# Mutating a minibinder against a Listeria GNAT acetyltransferase

The binder covered a mixed surface of this GNAT-family acetyltransferase from Listeria: a largely hydrophobic strand, a glycine-rich loop with accessible backbone, and flanking helices bearing charged side chains.

Target sequence: MTQLTFRNGTEQDTTLILRFITELAIHEGIEKDVVATEPGLHKALFQEKSAEVIIAEYEGKPVGFALFFHNFSTLLGKKGLYLEDLYIIPEMRGKGFGTQFFSYLSKLALERDCGRFEWWCLNENKSGMDFYEKIGAEKMSEWTVHRLTKAEMEKLSNL

Starting minibinder, the first working design: VVEGMSEEEVRERVYELLRRARQFRDKEEQELLLEAAEKYPHLLEEAAESEDETVRGYAKAVLNAAEYLAETGDDPDFGWGFIR

All structures were predicted, and every effect on binding was computed from those models rather than measured.

## Variant 1: alanine 21 to arginine, phenylalanine 24 to leucine, aspartate 77 to serine

In the binder's loops, Ala21 grazed target Ile26 and His27, Phe24 grazed Ser127, and Asp77 lay against Phe131. Computed binding held steady, and the mutations were dropped. Arg21 hydrogen-bonded to the target's Ile26 backbone, while Ser77 preserved the Phe131 contact, which apparently needed no charge.

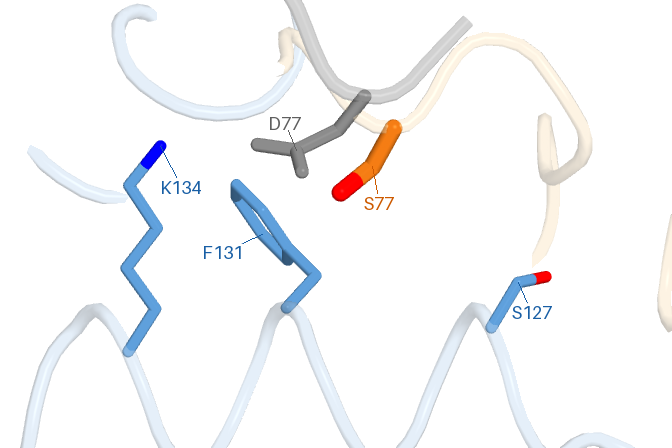
Aspartate 77 to serine, old side chain gray and new orange, with target Ser127, Phe131 and Lys134 in blue. Each close-up shows one of several predicted models, with close polar atoms joined by dashes; the description keeps to bonds found in a majority of the models.

## Variant 2: alanine 61 to glutamine, tryptophan 80 to aspartate, phenylalanine 82 to methionine

Ala61, in binder helix 4, touched target Arg93. In the binder's tail, Trp80 met target Leu86, Gly98, Phe102 and Phe131, and Phe82 met Leu24, Glu28 and Tyr87. The variant scored far below the working design and could not be placed reliably. Putting a charge among hydrophobic residues plausibly contributed.

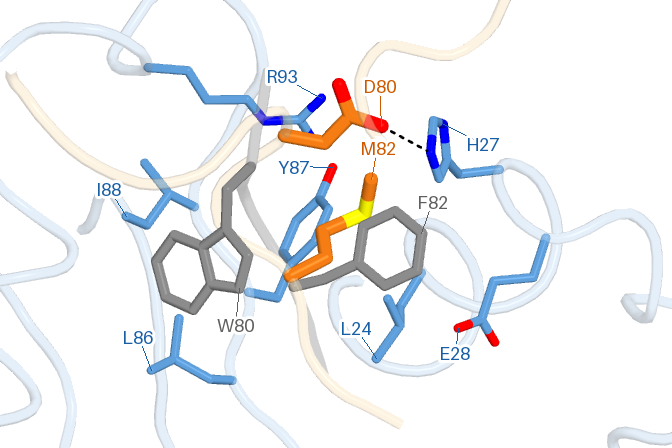
Phenylalanine 82 to methionine and tryptophan 80 to aspartate, with target Leu24, Leu86 and Tyr87.

## Variant 3: alanine 65 to lysine, arginine 84 to asparagine

Binder Ala65 shared a backbone hydrogen bond with target Gly94, and the terminal Arg84 formed a salt bridge with target Asp85. Computed binding fell sharply, leaving no dependable model. Crowding at the loop or losing the charge pair could explain this.

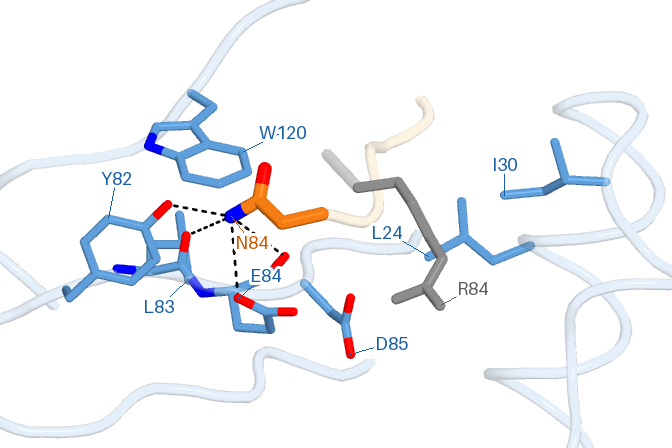
Arginine 84 to asparagine, with target Leu24, Ile30 and Asp85.

## Variant 4: phenylalanine 24 to threonine, tyrosine 58 to leucine, isoleucine 83 to phenylalanine

Phe24 brushed target Ser127, helical Tyr58 hydrogen-bonded to target His27, and Ile83 nestled among target Leu83, Leu86, Phe102, Trp119 and Tyr132. The variant scored level with the working design, which stayed. All three positions lost contact, perhaps offset by gains elsewhere, including a hydrogen bond from binder Gln23 to target Arg93.

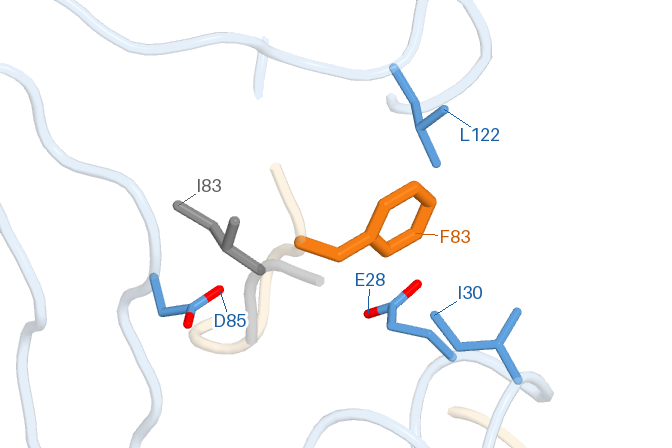
Isoleucine 83 to phenylalanine, old binder superimposed on the new pose, with target Glu28 and Asp85.

## Variant 5: phenylalanine 24 to glycine, proline 76 to phenylalanine, glycine 81 to phenylalanine

Phe24 and Pro76 skimmed target Ser127 and Gly94 respectively, while Gly81 paired backbones with target Ile88. The modelled interaction was essentially unchanged, and nothing was kept. Gly24's backbone bonded to Ser127 and the new rings met target Phe131 and Ile88, but these contacts brought no evident benefit.

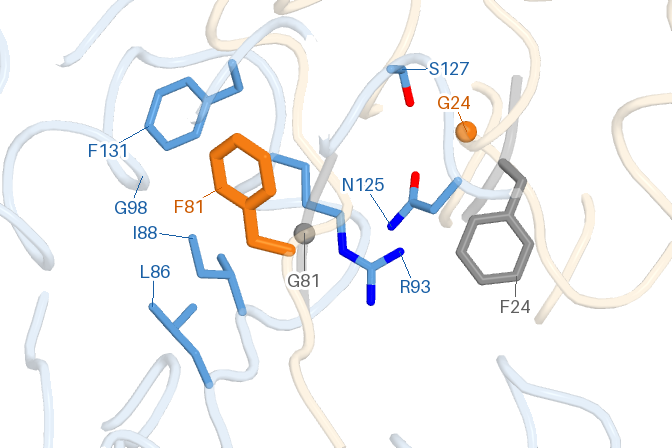
Glycine 81 to phenylalanine and phenylalanine 24 to glycine, with target Ile88 and Ser127.

## Variant 6: lysine 60 to phenylalanine, asparagine 64 to glycine

On helix 4, Lys60 touched target Glu91, and Asn64 hydrogen-bonded to the target backbone at Glu91 and Arg93. Computed binding went down steeply, with no trustworthy placement. Glycine lacks the bonding amide and may also have loosened the helix.

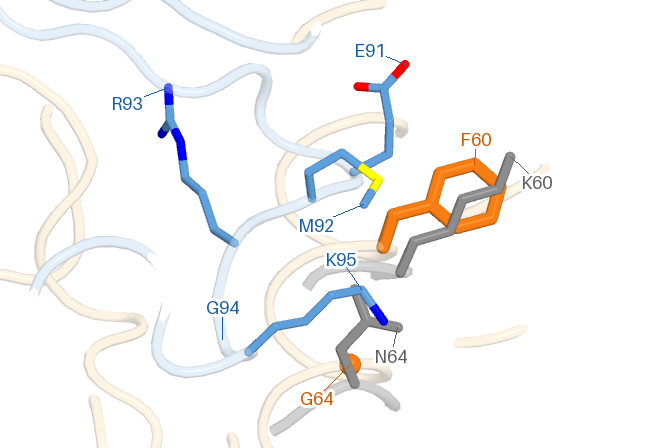
Asparagine 64 to glycine and lysine 60 to phenylalanine, with target Glu91 and Arg93.

## Variant 7: tyrosine 58 to lysine, tyrosine 68 to valine

Tyr58 contacted target His27 and Pro90, while Tyr68, further along helix 4, covered target Lys95 and Gly96. The modelled interaction became far weaker and its geometry uncertain. Removing both rings probably cost the helix broad packing surfaces.

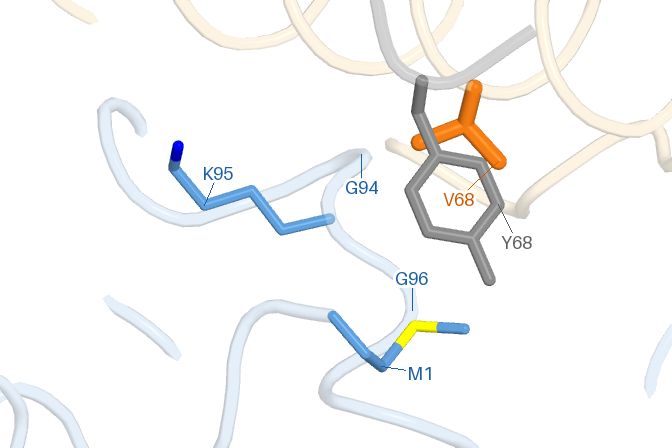
Tyrosine 68 to valine, with target Lys95 and Gly96.

## Variant 8: alanine 65 to serine, tyrosine 68 to phenylalanine

Binder Ala65 and Tyr68 lined the target loop from Gly94 to Gly96. This pair scored far below the working design. No reliable complex emerged to explain why, though such modest changes suggest an exacting fit.

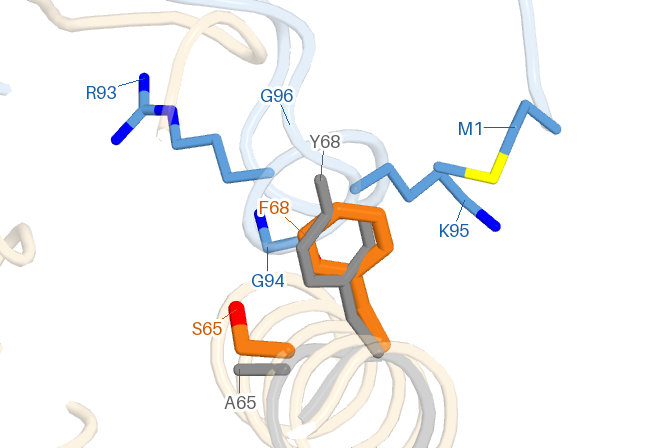
Tyrosine 68 to phenylalanine and alanine 65 to serine, overlaid on the earlier pose, with target Gly94 through Gly96.

## Variant 9: glutamine 23 to histidine, tyrosine 68 to proline

Binder loop residue Gln23 had no persistent partner, whereas Tyr68 rested on target Lys95 and Gly96. Computed binding dropped heavily, and placement was unresolved. Proline removed the ring and may have distorted helix 4.

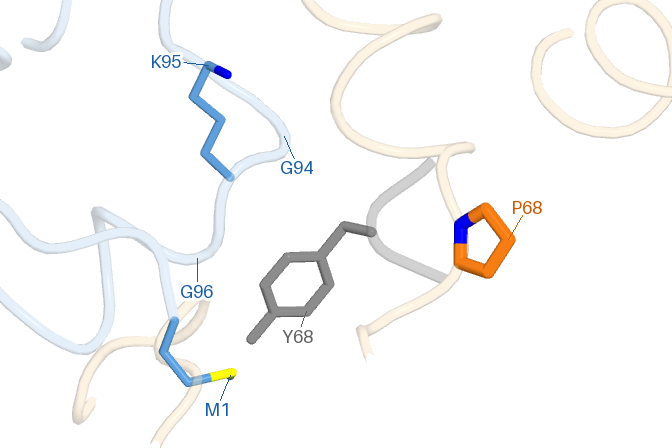
Tyrosine 68 to proline, overlaid on the earlier pose, with target Lys95 and Gly96.

## Variant 10: alanine 21 to glycine, alanine 61 to proline, tryptophan 80 to tyrosine

Ala21 grazed target Ile26 and His27, Ala61 met target Arg93, and Trp80 occupied the hydrophobic patch. The modelled interaction got weaker. The binder shifted, putting Pro61 against target Glu31 and Tyr80 near target Gln12, possibly because of a disturbed helix or the smaller ring.

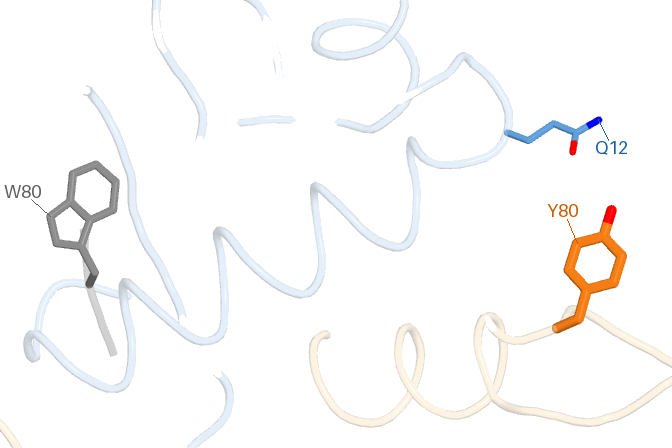
Tryptophan 80 to tyrosine, old binder superimposed on the new pose, with target Gln12.

## Variant 11: arginine 22 to leucine, phenylalanine 24 to valine, asparagine 64 to aspartate

Arg22 lightly touched target His27 and Glu28, Phe24 brushed Ser127, and Asn64 bonded to the target loop. Computed binding fell a long way, without a credible pose. Aspartate cannot donate hydrogen bonds to backbone carbonyls as asparagine can, a likely liability.

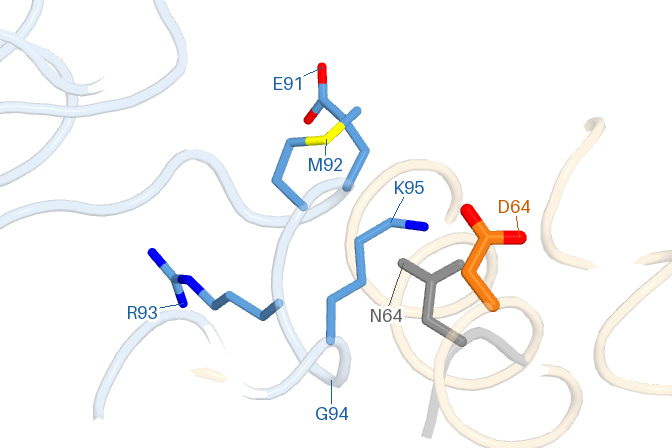
Asparagine 64 to aspartate, overlaid on the earlier pose, with target Glu91 and Arg93.

## Variant 12: glycine 57 to arginine, tryptophan 80 to leucine, phenylalanine 82 to tyrosine

Gly57, in helix 4, skimmed target Pro90 and Glu91, while the two tail rings covered the area around target Leu86 and Tyr87. The combination scored far below the working design. With no dependable structure, contacts could not identify the cause.

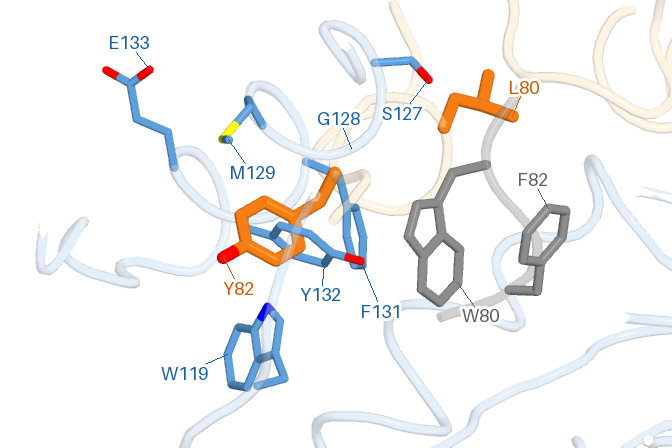
Phenylalanine 82 to tyrosine and tryptophan 80 to leucine, overlaid on the earlier pose, with target Trp119 and Phe131.

## Variant 13: phenylalanine 24 to methionine, aspartate 75 to glutamate

Phe24 grazed target Ser127, and Asp75's backbone hydrogen-bonded to target Lys134. Computed binding hardly moved, so the working design stayed. Met24 found no stable partner, Glu75 scarcely reached Lys134, and the tail lost backbone bonds to the target strand. The contacts did not explain this tolerance.

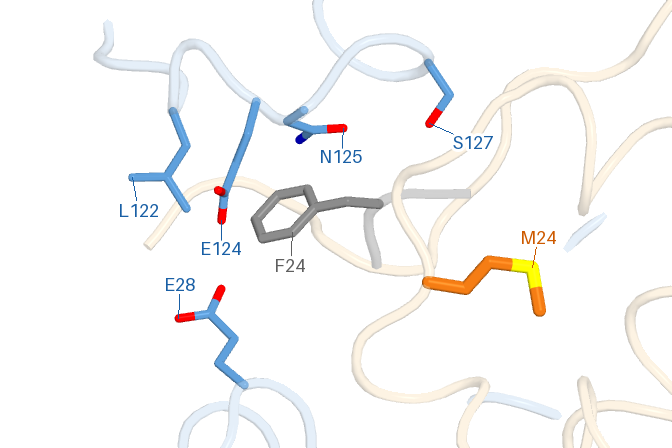
Phenylalanine 24 to methionine, with target Glu124 and Ser127.

## Variant 14: alanine 21 to glutamine, phenylalanine 24 to leucine, asparagine 64 to aspartate

Binder Ala21 and Phe24 made glancing contacts, while Asn64 bonded to target Glu91 and Arg93. The modelled interaction weakened greatly, with no convincing arrangement. Since Leu24 had been tolerated earlier, suspicion again fell on Asp64.

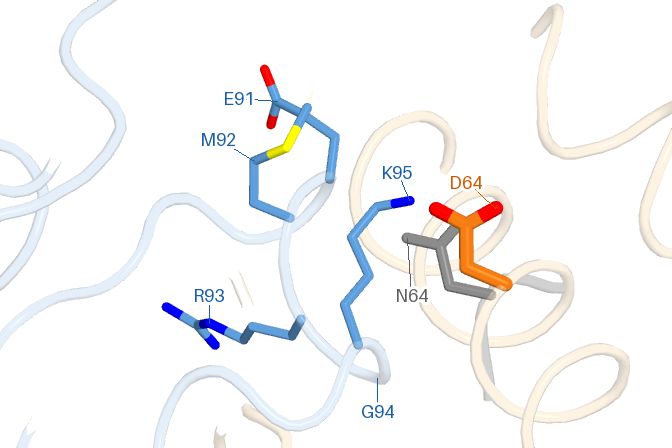
Asparagine 64 to aspartate, overlaid on the earlier pose, with target Glu91 through Lys95.

## Variant 15: proline 76 to glycine, glycine 81 to valine, phenylalanine 82 to tyrosine

Pro76 brushed target Gly94, Gly81 paired with target Ile88, and Phe82 lay on target Leu24, Glu28 and Tyr87. Computed binding went up, and this became the working design.

Gly76 formed backbone hydrogen bonds with target Lys95 and Gly96. Tyr82 kept the ring's packing and bonded to the target backbone at His27 and Glu28, while Val81 only grazed Ile88 and Arg93. Glycine's flexibility and the added hydroxyl may both have helped, though neither was isolated.

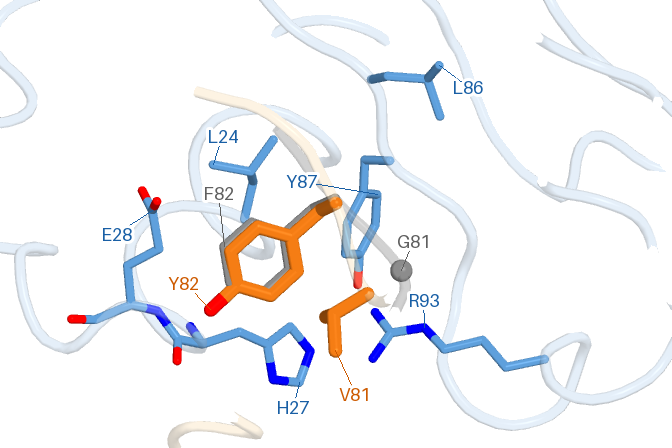
Phenylalanine 82 to tyrosine and glycine 81 to valine, with target His27, Glu28 and Tyr87.

## Variant 16: glutamine 30 to arginine, glycine 57 to arginine

Gln30, in binder helix 2, scarcely reached target Ser127, and Gly57 skimmed target Pro90 and Glu91. The modelled interaction got stronger, and both mutations joined the working design.

Arg30 formed a salt bridge with target Asp130, and Arg57 with target Glu23 and Glu91. These long, positive side chains probably outweighed a lost bridge between binder Arg84 and target Glu28. With Arg57 and Tyr82 both accepted, Leu80 became the likeliest culprit in variant 12.

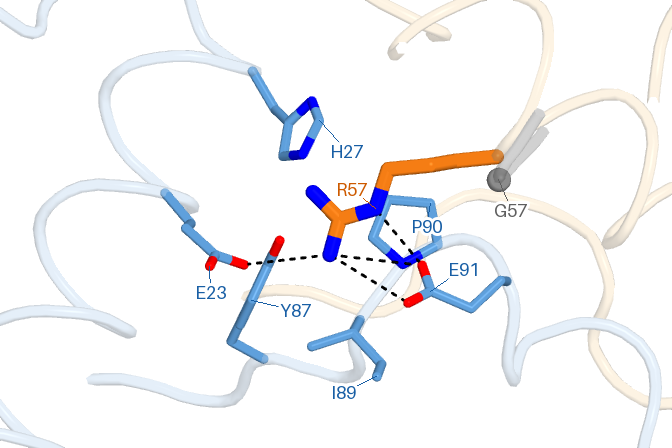
Glycine 57 to arginine, with target Glu23, Pro90 and Glu91.

## Variant 17: asparagine 64 to tyrosine, tyrosine 82 to serine

Asn64 bonded to the target loop, and binder Tyr82 covered target Leu24, Glu28 and Tyr87. The variant scored far below the working design. Tyr64 touched the loop without those hydrogen bonds, and Ser82 retained only the Tyr87 contact. Either loss could have mattered.

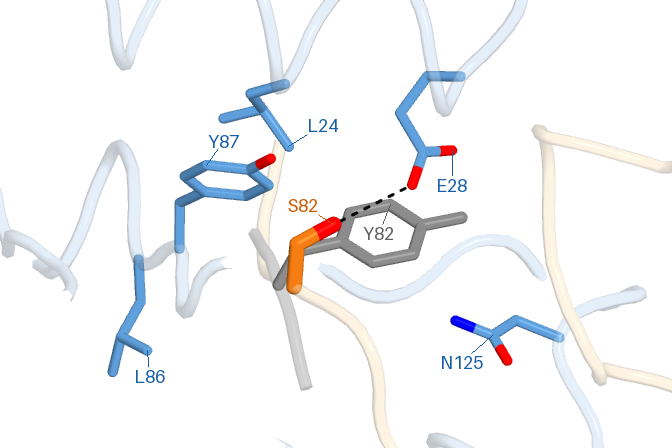
Tyrosine 82 to serine, with target Leu24, Glu28 and Tyr87.

## Variant 18: alanine 61 to leucine, tyrosine 68 to glutamate, arginine 84 to asparagine

Ala61 touched target Arg93, Tyr68 covered target Lys95 and Gly96, and Arg84 grazed target Glu28, Glu84 and Asp85. Computed binding went down sharply. Leu61 still met Arg93 and Asn84 hydrogen-bonded to Glu28, but Glu68 merely brushed target Gly94, suggesting that the lost ring was costly.

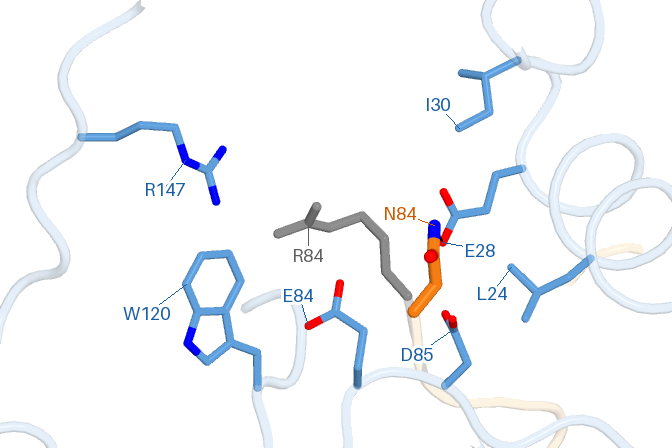
Arginine 84 to asparagine, with target Leu24, Glu28 and Asp85.

## What the predictions favored

The best design was variant 16, which scored far above the start and carried Arg30, Arg57, Gly76, Val81 and Tyr82.

Final sequence: VVEGMSEEEVRERVYELLRRARQFRDKEERELLLEAAEKYPHLLEEAAESEDETVRRYAKAVLNAAEYLAETGDDGDFGWVYIR

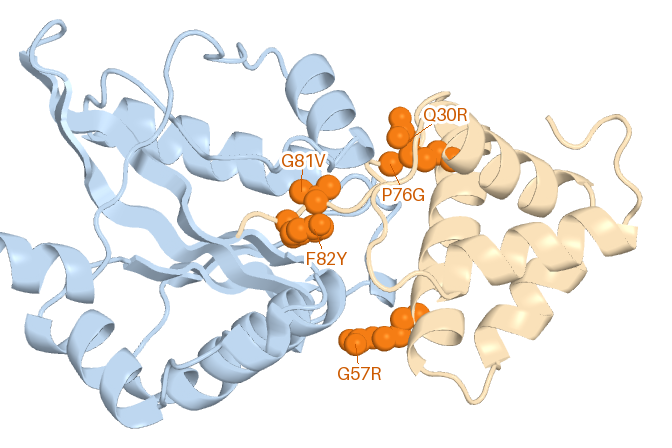
The final complex, target pale blue and binder pale orange, with side chains that differ from the start as orange spheres.

Because mutations always came in groups, individual preferences remain inferences. Against the target's glycine-rich loop, the predictions favored a binder helix with a hydrogen-bonding amide at 64, tyrosine at 68 and small alanines at 61 and 65, followed by a flexible glycine at 76. They also favored arginines at binder positions 30 and 57, facing acidic target residues.

In the binder's tail, they favored tryptophan at 80, although it finally lay against target His27 and Arg93, and an aromatic ring at 82. Ile83 supplied hydrophobic packing and backbone pairing with the target strand, though phenylalanine was tolerated there. Binder position 24 accepted varied side chains.

The changes to avoid, by these predictions, were replacing binder Asn64, Tyr68 or Trp80, removing the ring at 82, enlarging Ala61 or Ala65, putting proline in helix 4, and possibly shortening Arg84 to asparagine.